User: The target is an Stf0 family sulfotransferase from Pseudophaeobacter sp., possibly just one domain: MDQDAMTATPIKELTIVLASQRSGSTVLCQDVTAVGGLGVPNEYFLKIIGKNKPQDPSEQHVLEAIAQGQDPARPEAAAIKMMISQAPTVASYIDGGDPRPPTQATQRVIDWARARFERVAIIVECH

The starting binder is a nanobody: DVQLVESGGGLVNPGGSLRLSCAASGRTSSFNAMGWFRQAPGKEREFVVAIDFLGRTKDAVSLEGRFTISRDNAKNTVYLQINSLRPEDTAVYYCASASGVYLFPPTSEDDYDYWGQGTLVTVSS

Structure prediction before any mutation:
Amino acid sequence: MDQDAMTATPIKELTIVLASQRSGSTVLCQDVTAVGGLGVPNEYFLKIIGKNKPQDPSEQHVLEAIAQGQDPARPEAAAIKMMISQAPTVASYIDGGDPRPPTQATQRVIDWARARFERVAIIVECH
Amino acid sequence: DVQLVESGGGLVNPGGSLRLSCAASGRTSSFNAMGWFRQAPGKEREFVVAIDFLGRTKDAVSLEGRFTISRDNAKNTVYLQINSLRPEDTAVYYCASASGVYLFPPTSEDDYDYWGQGTLVTVSS
Repeated sequence: MDQDAMTATPIKELTIVLASQRSGSTVLCQDVTAVGGLGVPNEYFLKIIGKNKPQDPSEQHVLEAIAQGQDPARPEAAAIKMMISQAPTVASYIDGGDPRPPTQATQRVIDWARARFERVAIIVECH
Repeated sequence: DVQLVESGGGLVNPGGSLRLSCAASGRTSSFNAMGWFRQAPGKEREFVVAIDFLGRTKDAVSLEGRFTISRDNAKNTVYLQINSLRPEDTAVYYCASASGVYLFPPTSEDDYDYWGQGTLVTVSS
């Protein structure tokens, strides 16, 4: 693996911005970034799903997407925006098997994150 | 409330083999990476081998592949298989774990947050 593409600092904190539609969640991601120290959330999963799907998708690809949202001043923290429609694909990369319904898949991703990261914050776009 | 407990150390003849165990208890995120270090008398503690929760391994090149790590996720236990033992392998062997998510198994002592008490391996004739 190309080590120049990865950070040496471990990620311990993850903020997930959950959204069902994009217009409100873009502003929310800007607000999270402006707080400072939480990471830079964006739709990094788009780089590994759909037409961008890697040949042998895995949990490693999920972690690499999350790493793109590391806070530049506090790299122990990362943030990522996940559209609820993306959750079934992300969950299948984590542990394989058939895609789950979006609500079940979202919960699986959150449970996985809580097992892997010391702190997990979920910010839900309300409407 | 993280605990790491090594076992399996002892006295072995040169050329022999030994298997060390490290049982971990505590929060899952505290064991995202697990590794073995060793400290010979009068020397600094040195990295031996590590494994992460993805199953990726990294070993010290100077040990010429004689040290193999494996993991039993169901028991939350890692093992160190040591083959072709030499007198210079005499050391206290420490199990260590690192929290957080690294993109590669960490190899620096400073990356490891939790440490066991160590188990002594003595290689003699």

How does it sit?

Advisor: Every structure and binding effect here is computed, not observed. Numbering runs sequentially along each chain, without an antibody scheme.

The binder's CDR1 meets the target's Ala115–Glu118 stretch, where a helix gives way to a loop. CDR2 lies against a target helix carrying Glu59, Gln60 and Leu63. CDR3 reaches the target's Pro10 and Ile11, and also touches Leu63 and Arg116–Glu118. Each mutant is compared with the incumbent, the best design so far.

User: Does R27S+F53I compromise binding?

Advisor: Yes, severely, according to the prediction. In the incumbent, CDR1's Arg27 hydrogen-bonds to the backbone of the target's Glu118, and CDR2's Phe53 rests on Glu59, Leu63 and Arg116. The mutant has no reliable pose. Serine lacks arginine's reach and isoleucine lacks the broad ring, so either could be responsible.

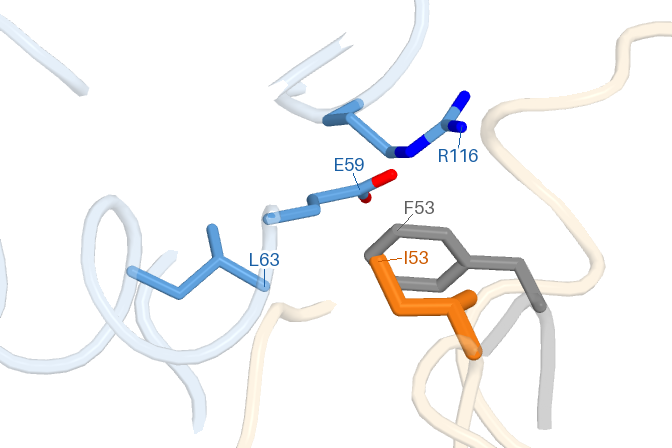
F53I beside the target's Glu59, Leu63 and Arg116, with the old side chain gray, the new one orange and target residues blue. Only one of the repeated predictions is pictured each time, with dashes for its possible hydrogen bonds; the text follows the consensus of the predictions, so the two can differ.

User: Does S29W favour or disfavour binding?

Advisor: It is predicted to disfavour binding strongly. CDR1's Ser29 sits against the target's Arg116, close enough for a backbone-to-backbone hydrogen bond with Ala115. With tryptophan, no convincing arrangement emerges, probably because the bulky indole cannot fit so near the target's main chain.

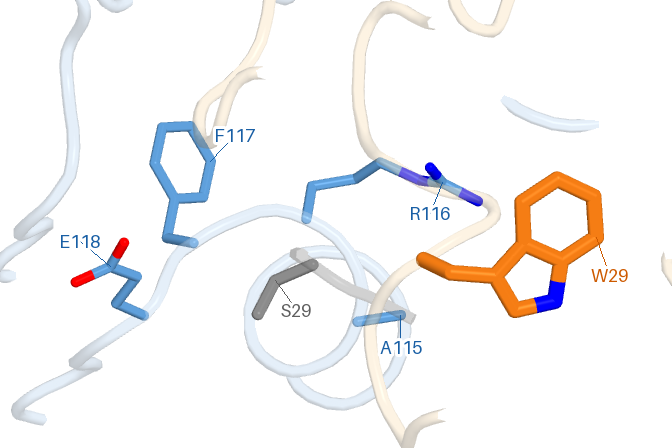
S29W laid onto the incumbent's pose, with the target's Ala115–Glu118.

User: Does V101I+F104Y give the target a stronger partner?

Advisor: No, a roughly equivalent one in the model, so the incumbent stays. Both positions are in CDR3. Like valine, Ile101 forms a backbone hydrogen bond with the target's Ile11 and packs against Leu63 and Phe117, though it loses Arg116. Phe104 only grazes the target's Gln3, and tyrosine finds no lasting contact. Another branched hydrophobic residue seems acceptable at 101.

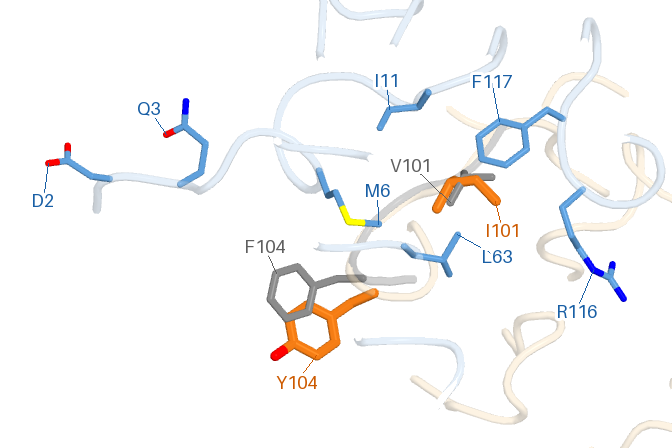
V101I+F104Y with target residues including Gln3, Ile11, Leu63 and Phe117.

User: Does L54V+Y102N impair binding?

Advisor: Yes, predicted binding is badly impaired. CDR2's Leu54 lies along the target's Glu59, Gln60 and Leu63, while CDR3's Tyr102 rests on Pro10. Both replacements are smaller and offer less packing surface, but the mutant has no dependable pose, and this pair cannot tell their effects apart.

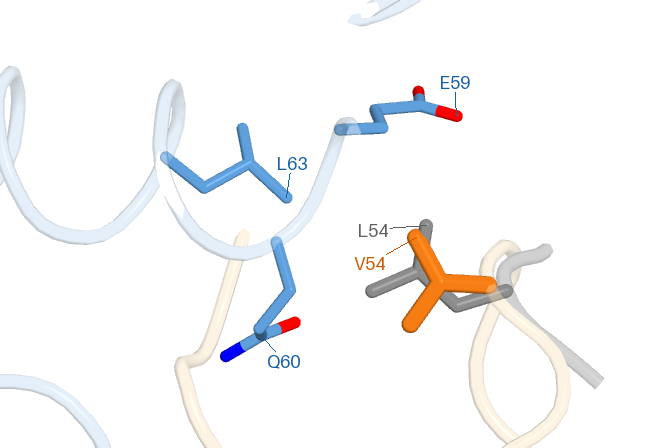
L54V beside the target's Glu59, Gln60 and Leu63.

User: Would you expect S99K+L103G to destabilise the complex?

Advisor: Yes, it is likely destabilised a great deal, and the model settles on no pose. In CDR3, Ser99 hydrogen-bonds to the target's Glu118, and Leu103 brushes Thr7, Leu63 and Ala67. Lysine complements glutamate in charge but may be too long here, while glycine may loosen the loop.

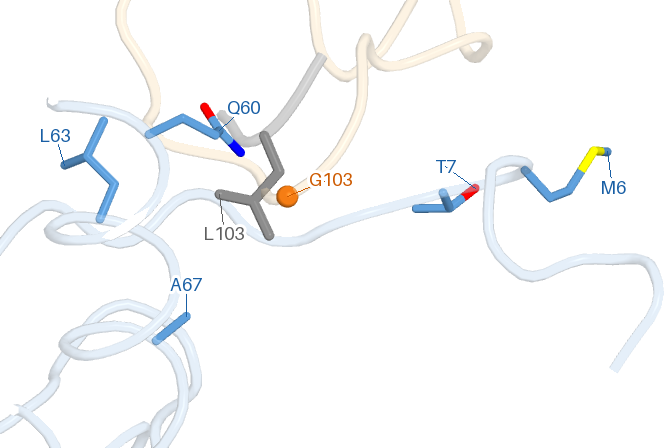
L103G with target residues including Thr7, Leu63 and Ala67.

User: How would S29T+Y102R change engagement with the target?

Advisor: It strengthens predicted engagement, and this mutant becomes the incumbent. Thr29 packs along the target's Ala115–Glu118 but gives up the backbone bond to Ala115, and the binder's Arg27 loses its bond to Glu118. Arg102 rests on Pro10, as tyrosine does. Wider packing at 29 or the new charge at 102 might outweigh those losses, but neither mutation can take the credit alone.

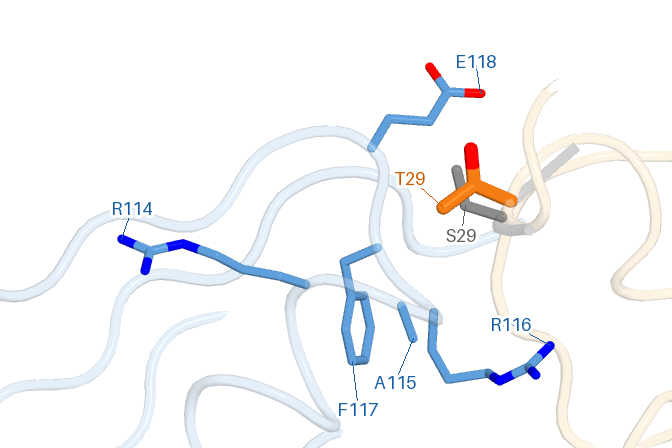
S29T beside the target's Arg114–Glu118.

User: Does R102M compromise binding relative to this incumbent?

Advisor: Yes, the prediction is weaker, so Arg102 stays. Methionine still packs on the target's Pro10. Elsewhere the binder's Leu103 gains contact with Ala67, Asp111 with Pro10, and Asp113 forms a salt bridge with Lys12, while Leu54 leaves Leu63. These contacts do not readily explain the decline. Arginine may offer something beyond packing, perhaps its charge.

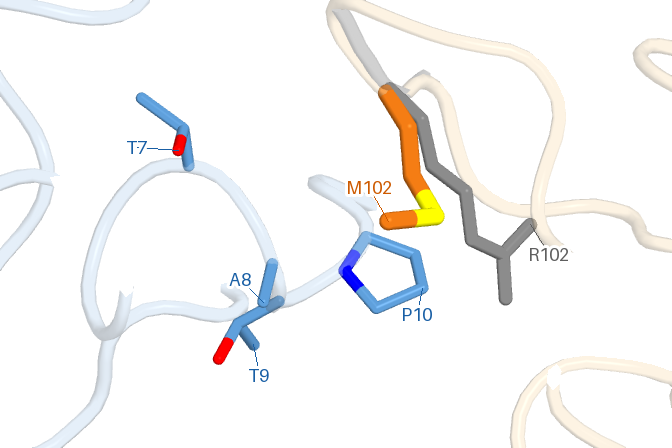
R102M beside the target's Thr7–Pro10.

User: Comment on whether L54F+V101P favours binding.

Advisor: It heavily disfavours binding in the model, leaving no trustworthy pose. Val101 pairs its backbone with the target's Ile11 and nestles against Leu63, Arg116 and Phe117. Proline has no amide hydrogen and constrains the loop, which could break that pairing. Phenylalanine at 54 might also crowd the helix at Glu59, Gln60 and Leu63.

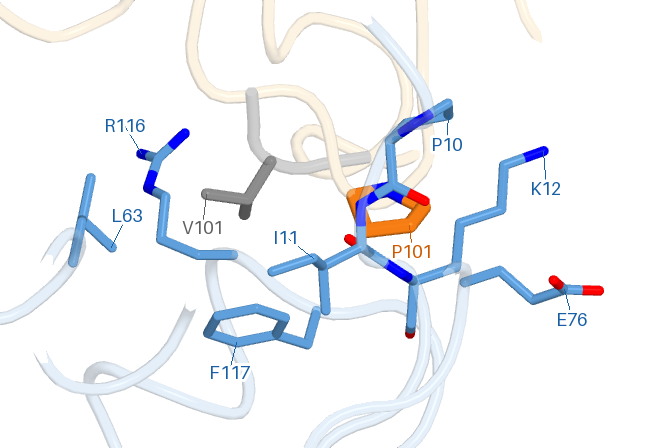
V101P laid onto the incumbent's pose, with target residues including Ile11, Leu63, Arg116 and Phe117.

User: Could you check whether S99H+V101Q makes a stronger partner?

Advisor: It makes a far weaker one by prediction, with no well-defined placement. Histidine may be too bulky to reproduce Ser99's hydrogen bond to the target's Glu118. Glutamine brings a polar amide to the largely greasy site by Leu63 and Phe117. Either could spoil CDR3's fit.

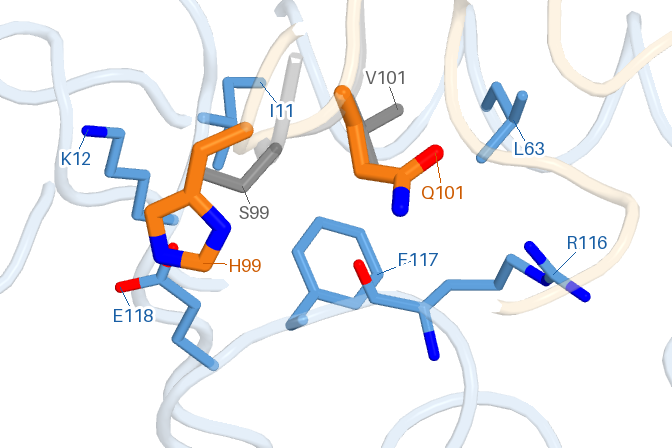
S99H+V101Q laid onto the incumbent's pose, with target residues including Leu63, Phe117 and Glu118.

User: Does F53K impair binding?

Advisor: Yes, computed binding falls sharply. The incumbent's Phe53 packs on the target's Leu63 and Arg116, whereas lysine keeps only Arg116. The binder's Asn32 also loses a hydrogen bond to Arg116, and Leu54 comes off Leu63. The ring probably supports this whole patch, which a flexible cation beside an arginine does poorly.

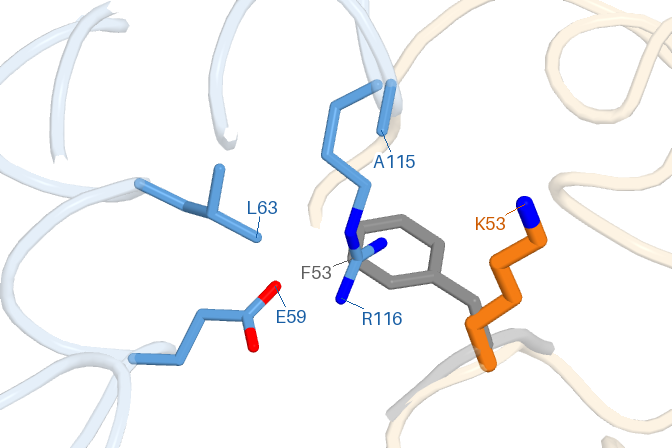
F53K with the target's Glu59, Leu63, Ala115 and Arg116.

User: Would T29D+N32E destabilise the complex?

Advisor: Yes, a large destabilisation is expected, and no credible pose remains. In CDR1, Thr29 lies along the target's Ala115–Glu118, and Asn32 hydrogen-bonds to both the backbone and side chain of Arg116. Acids might seem suited to that arginine, but Glu118 could repel them, and glutamate cannot replace asparagine's amide as a hydrogen-bond donor.

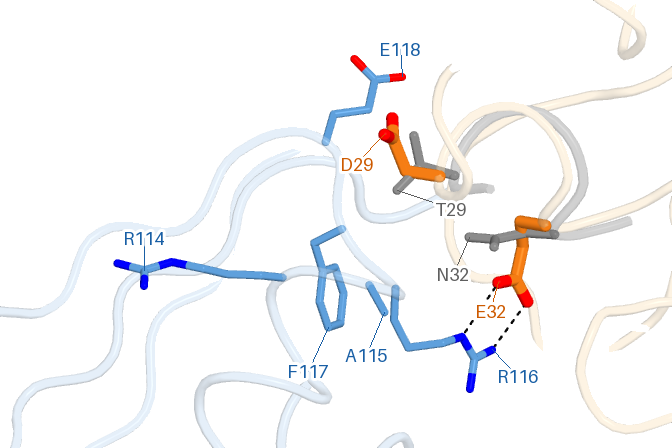
T29D+N32E beside the target's Arg114–Glu118.

User: What would T29S+R56K do to engagement?

Advisor: The model has it strengthening, and both mutations enter the incumbent. Restored Ser29 packs less widely than threonine but regains the backbone bond with the target's Ala115. In CDR2, Lys56 hydrogen-bonds to Gln60, which Arg56 only skims in the previous incumbent. The binder's Arg27 recovers its bond to Glu118, Phe53 regains Glu59, and Val101 reaches Met6. The recovered hydrogen bonds plausibly help, though the two mutations' shares are unknown.

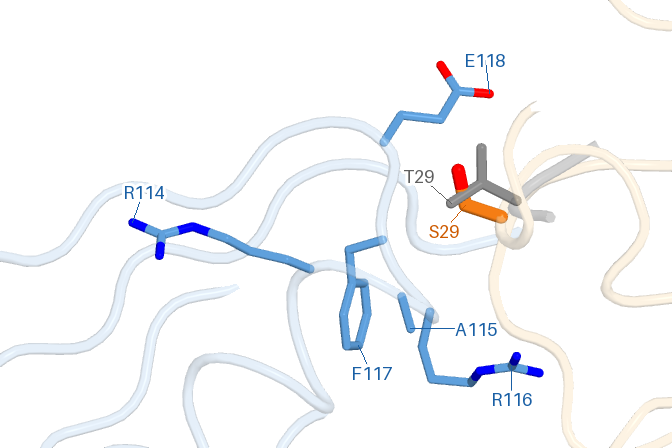
T29S beside the target's Arg114–Glu118.

User: Does L54V alone compromise binding?

Advisor: No, it is a predicted improvement and is carried forward. Leu54 touches the target's Glu59 and Leu63, valine only Glu59. The binder's Leu103 gains a backbone hydrogen bond to Gln60, and Lys56 switches from bonding with Gln60 to packing on it. Against that, Ser99 loses packing on Glu118, Val101 leaves Met6, and framework Arg71 nears the like-charged target Arg116.

The shorter side chain may let the loops settle better against the helix. This also casts suspicion on Y102N in the earlier pair, although the background differs.

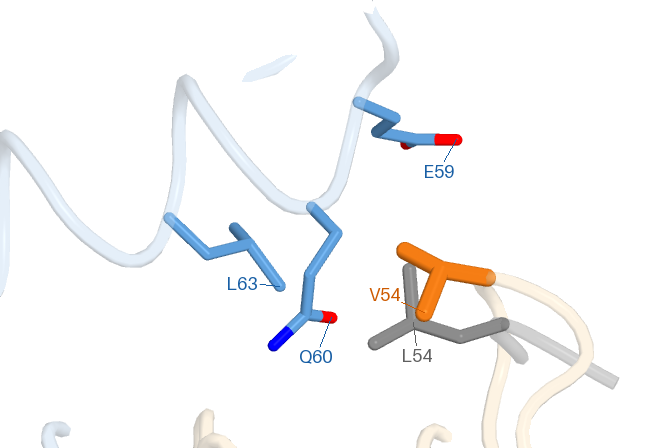
L54V with the target's Glu59, Gln60 and Leu63.

User: Is S29N+V101T favourable or unfavourable for binding?

Advisor: It is predicted to be very unfavourable. Asn29 keeps the backbone bond with the target's Ala115 and extends its packing from Arg116 to Phe117 and Glu118. Thr101 retains Ile11, Leu63 and Phe117, trading packing on Arg116 for a hydrogen bond to its backbone. These contacts do not explain the drop. Burying a hydroxyl at 101 or an amide at 29 may cost more than it returns.

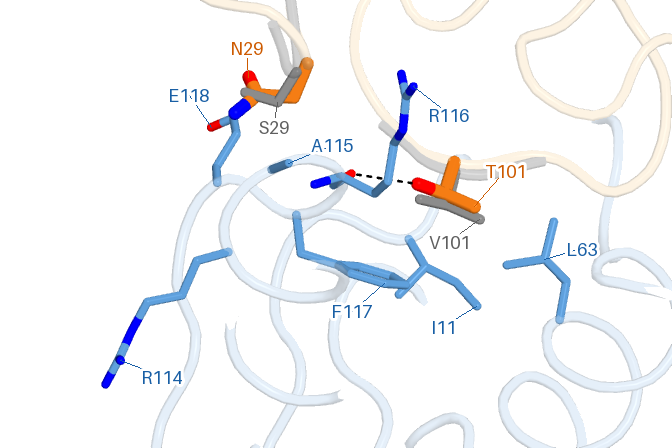
S29N+V101T with target residues including Ile11, Leu63 and Arg114–Glu118.

User: Does V54A+G100L give the target a stronger partner?

Advisor: No, a much weaker one is predicted, without a reliable pose. Alanine trims the side chain that rests on the target's Glu59. CDR3's Gly100 lightly touches Pro10, Ile11, Lys12 and Glu118, and leucine there could clash or distort the loop. Either may be the cause.

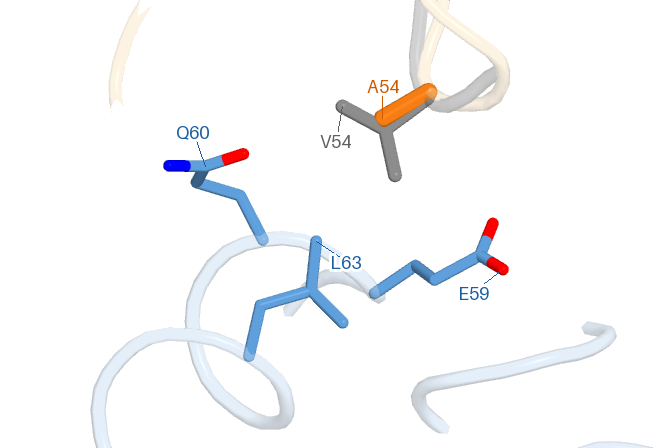
V54A laid onto the incumbent's pose, beside the target's Glu59, Gln60 and Leu63.

User: Which design is best overall, and what does this target want?

Advisor: The best carries L54V+R56K+Y102R. It is predicted to bind far better than the start, with a confidently modelled interface.

Its sequence is: DVQLVESGGGLVNPGGSLRLSCAASGRTSSFNAMGWFRQAPGKEREFVVAIDFVGKTKDAVSLEGRFTISRDNAKNTVYLQINSLRPEDTAVYYCASASGVRLFPPTSEDDYDYWGQGTLVTVSS

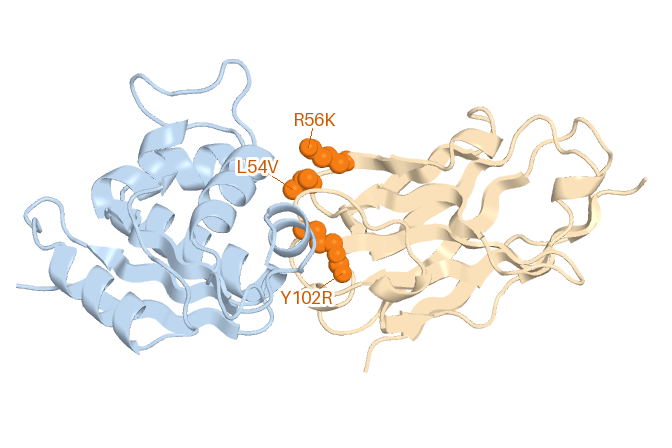
The final complex, with the target pale blue, the binder pale orange and side chains differing from the start as orange spheres.

Along the target's Ala115–Glu118 stretch, the predictions favour close hydrogen bonding: the binder's Arg27 and Ser99 to Glu118, a small Ser29 to Ala115, and Asn32 to Arg116. Around the target's Leu63, they favour an aromatic Phe53 and a branched hydrophobic residue at 101, whose backbone pairs with Ile11. A compact Val54 suits Glu59, Lys56 and the backbone of Leu103 meet Gln60, and arginine is preferred to methionine over Pro10.

The clearest things to avoid are tryptophan at 29 and lysine at 53. On the weaker evidence of paired mutations, the predictions also discourage acids at 29 and 32, larger residues at 99 and 100, and proline or polar side chains at 101.